The starting design is a 125-residue nanobody directed at an Rrf2 family transcriptional regulator from unclassified Candidatus Riflebacteria. All structures and binding outcomes here come from computation, not measurement. Residues are numbered sequentially along each chain.

Target: MFMKISTRSRYGLRIMVELAQNAGKGLISAETIAKKQEISEKYIHLLVGPLISAGLVRAVRGAQGGYEIARSSDNISALDVIAAIEGKTEPAPCLGQKFTCSRETDCATQDLWKTLASAVDNVLADCTLTSLMYRHRSKQEAAITYQI

Starting design: EVQLVESGGGLVQPGGSLRLSCAASGVTSDYNRMGWFRQAPGKGREFVATHLSLPNSERTNYADSVKGRFTISRDNAGNSVYLQMNSLRAEDTAVYYCLFTSFGYGVGGNSYTYWGQGTQVTVSS

A model of the two together, with the target as the first chain:
């Protein structure tokens, strides 16, 4: 099965980049993230849950509450964010089943798909939030120059 | 069903050492992240260390506050993670939580994240 990058995953990455940019500047509200990233506040609330569950975002309750990145942007990769958004953390399918060769699966074909998936995951694991922030700034600067 | 069993917490004097263990049972993937977070009284949960196991590579990361004092490691089977804590200080007092993320092949597959129930570490003279 080939990986698909959903809209949810793209928005999750944008939320995490915003939190990384705000690191060390205090908590940031969903309203502020929504305004800066042009994502509905309701949708941000849906996405931060998985991000908190995966240990990527820390939430503080109360009138002065908000969100902050749970660890350094150098230590969070695109793989971590996408896995949190696309993965499952619900209790009902606590399926810690061993990955085994299914009776319907050709082992040789399965080895090929595992190799491809691993290559994609290694690329995503090498892509830190820090590198995404740098790439984003570089593209914005280039786009502005081109438009002028 | 994945279960995380944490152990090794306790009471220790400043300057002492403890070794935390977290064993993950029911795990089906050699491709995973294991790590430690902690929560001191009245504070939010704080990152401590992680170990990411990938095909043909691995990565470790530490919070600045523990670098040089704490070491994360794995057993040969990769289903247990350890946190060796040396030169303990009063500010290391917290409940320590194990985190385990099992990745499927390709992001968006059968990826699951689990938290342990925590083990208390108290550093007191």
């Amino acid at each position: 099965m080939f990986m698909k990058i959903s809209t949810r995953s793209r928005y999750g990455l944008r939320i995490m980049v915003e939190l990384a940019q705000n690191a060390g500047k205090g908590l940031i509200s969903a309203e502020t993230i929504a305004k800066k990233q042009e994502i509905s506040e309701k949708y941000i609330h849906l996405l931060v849950g998985p991000l908190i569950s995966a240990g990527l975002v820390r939430a503080v309750r109360g009138a002065q509450g908000g969100y902050e990145i749970a660890r350094s942007s150098d230590n969070i990769s695109a793989l971590d964010v996408i896995a949190a958004i696309e993965g499952k953390t619900e209790p009902a399918p606590c399926l810690g089943q061993k990955f085994t060769c299914s009776r319907e699966t050709d082992c040789a074909t399965q080895d090929l798909w595992k190799t491809l998936a691993s290559a994609v995951d290694n690329v995503l694991a090498d892509c830190t939030l820090t590198s995404l922030m740098y790439r984003h700034r570089s593209k914005q600067e280039a786009a502005i120059t081109y438009q002028i | 069903e994945v279960q995380l069993v944490e152990s090794g917490g306790g009471l220790v004097q400043p300057g002492g050492s403890l070794r935390l263990s977290c064993a993950a049972s029911g795990v089906t993937s050699d491709y995973n992240r294991m790590g430690w977070f902690r929560q001191a009284p009245g504070k939010g949960r704080e990152f401590v260390a992680t170990h990411l196991s990938l095909p043909n590579s691995e990565r470790t990361n530490y919070a600045d506050s523990v670098k040089g004092r704490f070491t994360i490691s794995r057993d040969n089977a990769g289903n247990s993670v350890y946190l060796q804590m040396n030169s303990l200080r009063a500010e290391d007092t917290a409940v320590y939580y194990c985190l385990f993320t099992s990745f499927g092949y390709g992001v968006g597959g059968n990826s699951y994240t689990y938290w342990g129930q925590g083990t208390q570490v108290t550093v007191s003279s």

The nanobody sits against a largely helical surface. In CDR3, Phe103 rests on target Leu79 and Ala83, while Arg33 of CDR1 pairs with target Asp80 but lies near the like-charged target Arg71. Framework residues Phe37 and Trp115 cover target Gly55. This design is the first reference, and each candidate is built from and compared with the reference of the moment.

The first candidate, V107P, replaces a CDR3 valine that lies against target Met3 and Leu124. It underperforms in silico and cannot be placed reliably on the target. Proline may restrict the loop's backbone unfavorably.

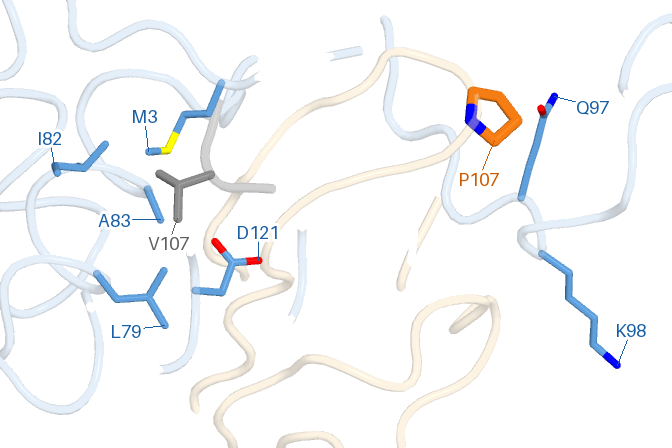
V107P laid onto the earlier pose near target Met3, Leu79 and Ile82, with the old side chain gray, the new one orange and target residues blue. Throughout, dashed lines are the polar contacts of just the one model drawn; the text counts only contacts that most of the models share.

P55V alters a CDR2 proline grazing target Ser118 and Asn122, and S111E a CDR3 serine whose backbone hydrogen-bonds to that of target Lys88. The pair is predicted to impair binding. The pose becomes uncertain, leaving no contacts to implicate either edit.

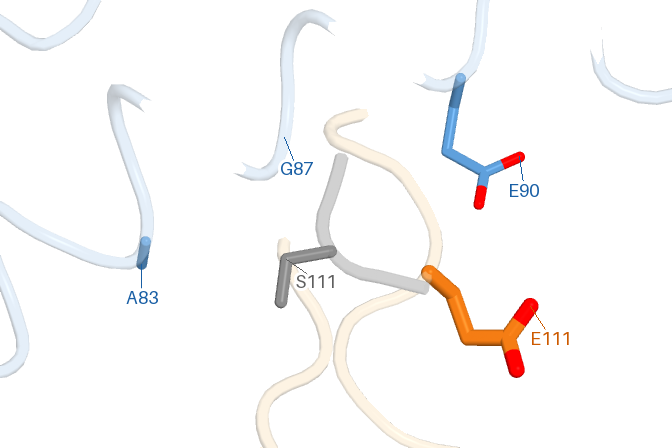
S111E with target Ala83, Gly87 and Glu90.

In CDR1, Y31R exchanges a tyrosine that leans on target Asp121. This candidate is more likely to bind, by the model, and becomes the reference. Arg31 forms a salt bridge with Asp121, probably suiting the carboxylate better than an aromatic ring does. Binder Arg59 also gains a hydrogen bond to the backbone of target Ala125, while Val107 loses target Leu124.

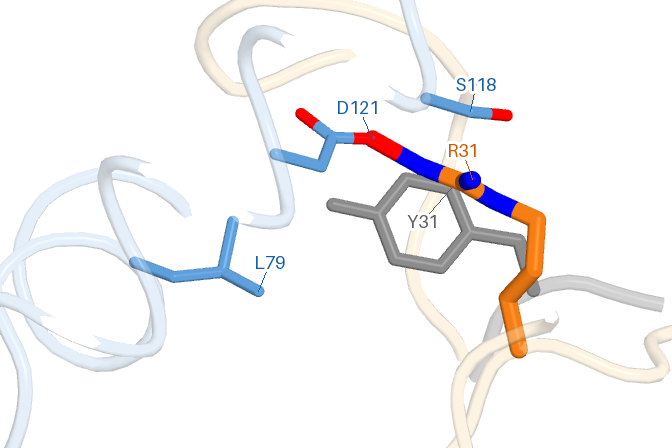
Y31R with target Leu79, Ser118 and Asp121.

Next, S29R changes a CDR1 serine with no lasting target contact, and L99H a CDR3 leucine that brushes target Ala54. The result is inferior by the score. Arg29 finds no partner, and although His99 hydrogen-bonds to the Ala54 backbone, Arg59 loses its bond to Ala125. The contacts do not clearly explain the decline.

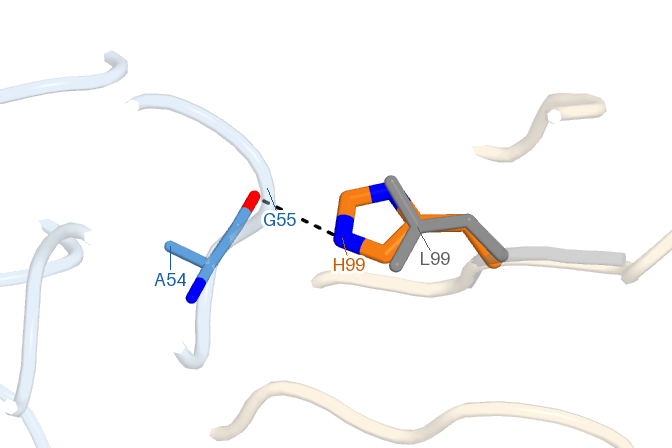
L99H with target Ala54 and Gly55.

T101Q, V107G and G108H all fall in CDR3, where Thr101 has no steady partner, Val107 contacts target Met3 and Gly108 skims target Glu86. Together they are predicted to improve binding, and all are carried forward. Gln101 hydrogen-bonds to the backbone of target Ala54. His108 meets Met3 and Glu86 and bonds to the backbone of target Lys4, while Gly107 lightly touches the surface around target Ile82 and Ala83. Framework Arg45 adds a backbone hydrogen bond to target Arg58. Glycine may let the loop settle so that histidine can reach its partners, but the edits' separate contributions are unresolved.

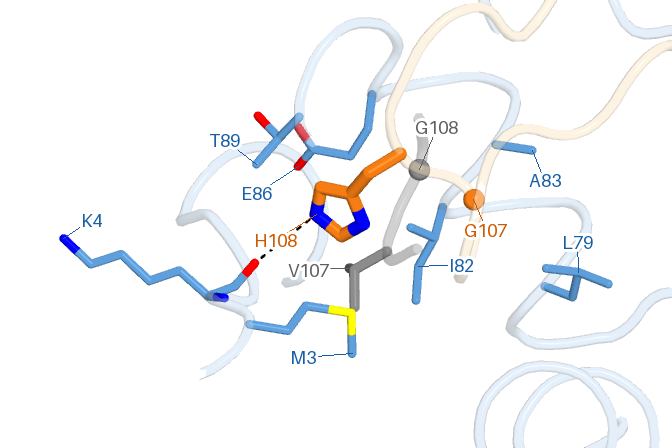
V107G and G108H near target Met3, Lys4 and Glu86, with the old binder laid onto the new pose.

The following candidate combines L52N and L54W in CDR2 with G107H. Leu52 grazes target Ala125, Leu54 lies against target Leu79 and Asp121, and Gly107 has the light contacts just described. It is less likely to bind, by the model. Trp54 contacts Leu79 and Ala125 and hydrogen-bonds to target Asn122, but Asn52 has no partner and His107 only brushes Met3. The pose moves and Arg59 loses its salt bridge to target Asp126, possibly because of the added bulk.

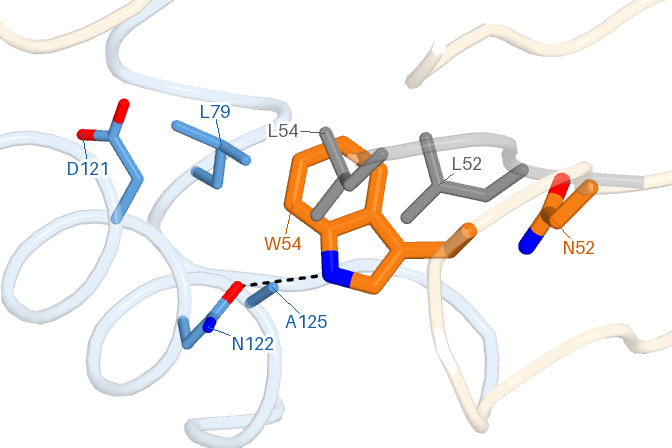
L54W and L52N with target Leu79, Asp121, Asn122 and Ala125.

G107M alone replaces the glycine lying close to target Ile82 and Ala83. Binding is predicted to suffer. Met107 finds no stable contact, and in the altered pose Tyr105 leaves target Ala117, His108 leaves Glu86, and Gly106 loses its backbone hydrogen bond to Asp121. This loop arrangement appears to have little room for a side chain at 107.

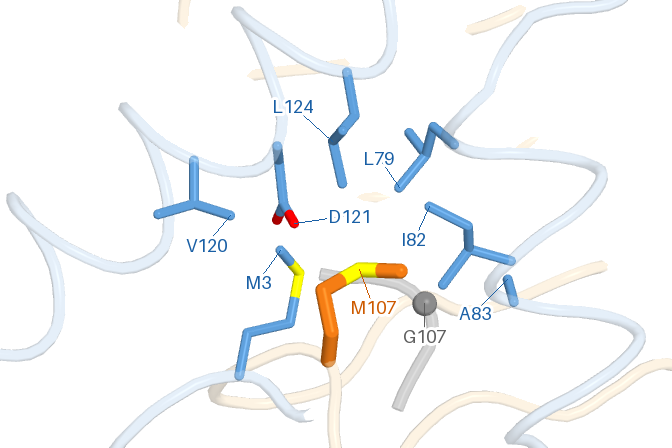
G107M with target Met3, Ile82, Ala83 and Asp121.

H108D removes the histidine that engages target Met3, Lys4 and Glu86. The candidate underperforms in silico. Asp108 holds no steady contact, and the binder shifts, gaining hydrogen bonds to target Ser118 and Gly87 but losing the contacts of Tyr105 with Ala117 and Gly106 with Asp121. Aspartate lacks the ring and may be repelled by Glu86.

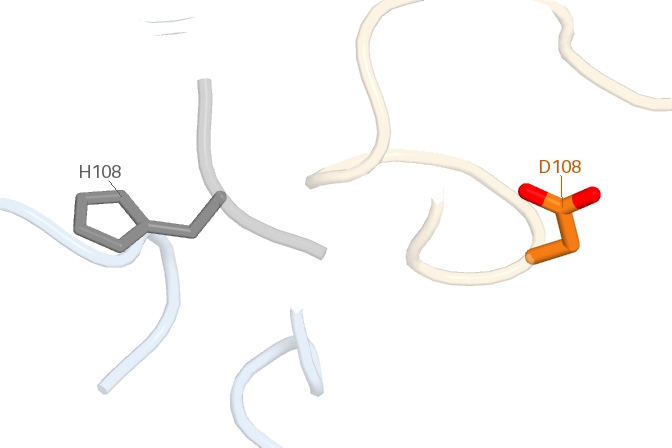
H108D with the old binder laid onto the new pose and no target residue near enough to draw.

S57R, Y105F and G109L replace a CDR2 serine near target Asn122, the CDR3 tyrosine on target Ala117, and a glycine skirting target Gly87 to Thr89. Predicted binding is essentially unchanged, so the reference stays. Arg57 pairs with Asp126, and Phe105 nestles among target Met1, Met3, Ala117 and Val120. However, Leu109 has no partner and the Arg45 bond disappears, so gains and losses may cancel.

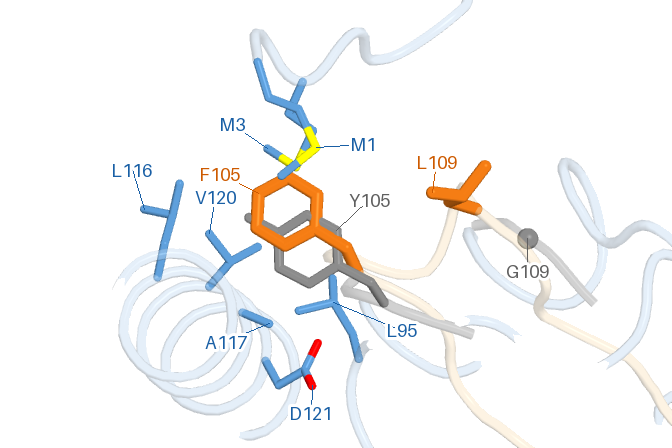
Y105F and G109L with target Met1, Met3, Ala117 and Val120.

R59P, Y105L and G106E alter the CDR2 arginine that contacts Ala125 and pairs with Asp126, the tyrosine on Ala117, and the glycine bonded to Asp121. This candidate is far inferior by the score, and no dependable pose emerges. Proline cannot keep the salt bridge and glutamate may be repelled by Asp121, though neither effect is isolated.

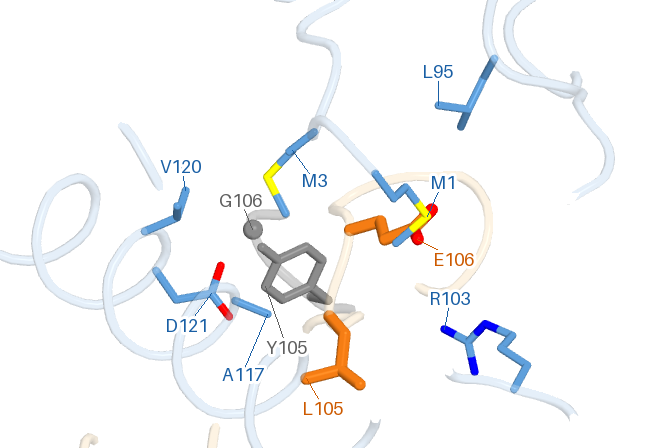
Y105L and G106E with target Met3, Ala117, Val120 and Asp121.

Another candidate joins R33A, at the arginine between target Asp80 and Arg71, with G106T and G109Y, at the glycines beside Asp121 and Gly87 respectively. By the model, it is much less likely to bind. Its placement is unresolved. Losing the Asp80 salt bridge and crowding CDR3 are both plausible causes.

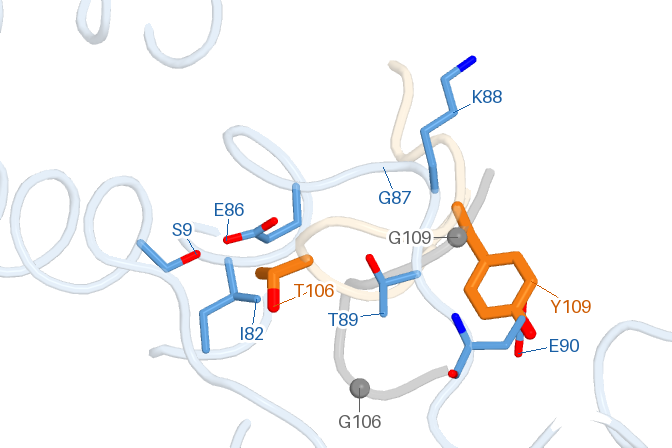
G106T and G109Y laid onto the earlier pose near target Ile82, Glu86, Gly87 and Lys88.

G106L, G107R and S111D change the glycine bonded to Asp121, its neighbor by Ile82, and the serine now resting on target Ala83. They are predicted to impair binding. Leu106 only grazes target Lys114, Arg107 skims Ala83 and Gly87, and Asp111 has no partner. In the shifted pose, Tyr112 gains contacts with target alanines, but His108 loses Met3, Lys4 and Glu86. Filling both glycine positions probably displaces the loop.

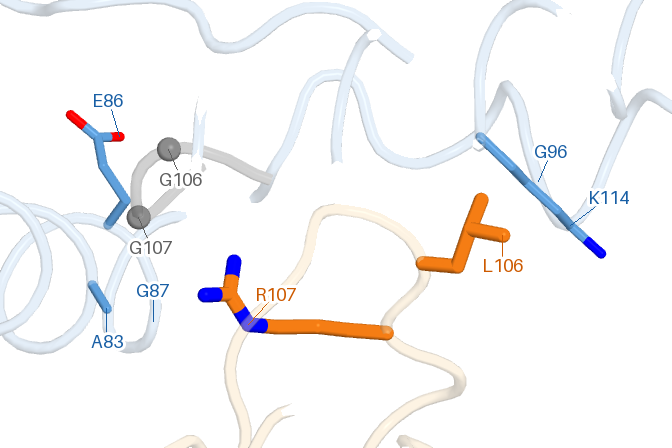
G107R and G106L near target Ala83, Gly87 and Lys114, with the old binder laid onto the new pose.

L52F and L54I return to the CDR2 leucines, the former near Ala125 and the latter against Leu79 and Asp121. The pair outperforms the reference in silico and replaces it. Phe52 spans Leu79 and Ala125, while Ile54 keeps the Asp121 contact. Binder Val2 reaches target Pro91, although the Arg59 salt bridge and the contact of His108 with Met3 are lost. An aromatic ring beside a compact neighbor may cover this nonpolar patch better, but neither edit is tested alone.

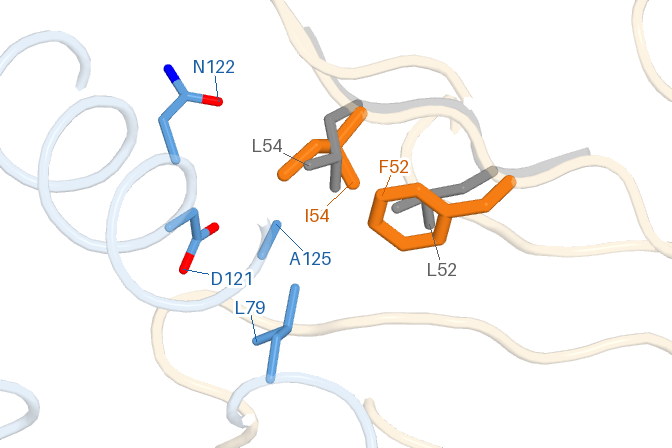
L54I and L52F with target Leu79, Asp121, Asn122 and Ala125.

R31D reverses the charge that pairs with Asp121, and T113Y enlarges a CDR3 threonine resting on target Ala54. The model rates binding as far less likely and cannot settle on a pose. Repulsion between the aspartates is a reasonable explanation, though the tyrosine may also crowd Ala54.

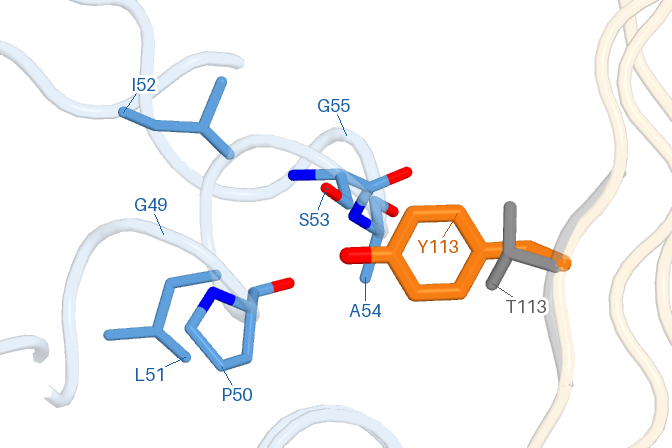
T113Y laid onto the earlier pose near target Ser53, Ala54 and Gly55.

N56Q lengthens a CDR2 asparagine in light contact with target Asn122. It is about level with the reference by the score and is not retained. Gln56 hydrogen-bonds to Asn122, perhaps merely replacing bonds to water.

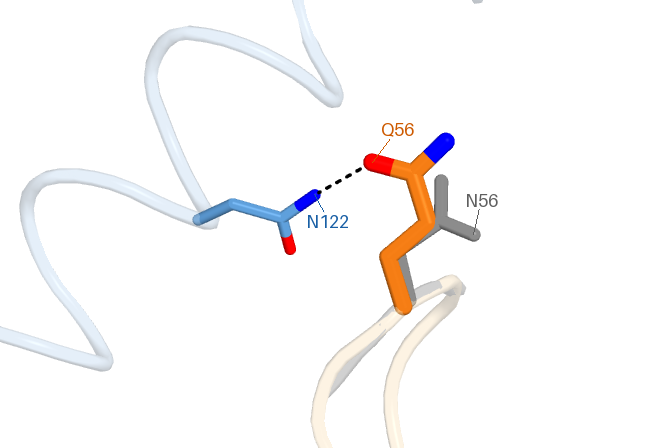
N56Q with target Asn122.

The best design overall carries Y31R, L52F, L54I, T101Q, V107G and G108H. It is far superior to the start by the score, and its modelled interface is moderately confident.

Final design: EVQLVESGGGLVQPGGSLRLSCAASGVTSDRNRMGWFRQAPGKGREFVATHFSIPNSERTNYADSVKGRFTISRDNAGNSVYLQMNSLRAEDTAVYYCLFQSFGYGGHGNSYTYWGQGTQVTVSS

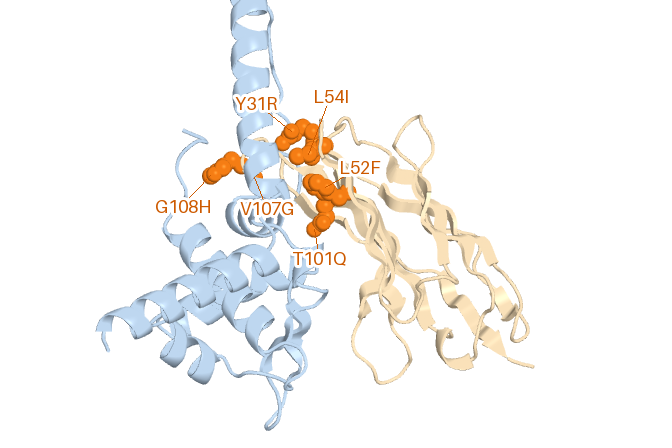
The whole final complex, with the target pale blue, the binder pale orange and side chains that differ from the start as orange spheres.

For this target, the predictions favor a positive side chain at binder position 31, facing target Asp121, with Arg33 retained opposite Asp80. They favor nonpolar cover for target Leu79, Ala83 and Ala125, supplied by Phe52 and Phe103, with a compact Ile54 alongside. In CDR3, the preferred arrangement has an aromatic residue at 105 against target Ala117, glycines at 106 and 107, and histidine at 108 against target Glu86. Binder Gln101, Thr113 and Trp115 hold the patch from target Ser53 to Gly55, while Arg59 and Ser111 bond to the target backbone at Ala125 and Lys88.

The predictions argue against proline or bulk at 107 and aspartate at 108. Side chains at 106 and acidic residues at 31 or 111 also look unfavorable, although these appear only alongside other edits. An added hydrogen bond or salt bridge does not by itself ensure better predicted binding.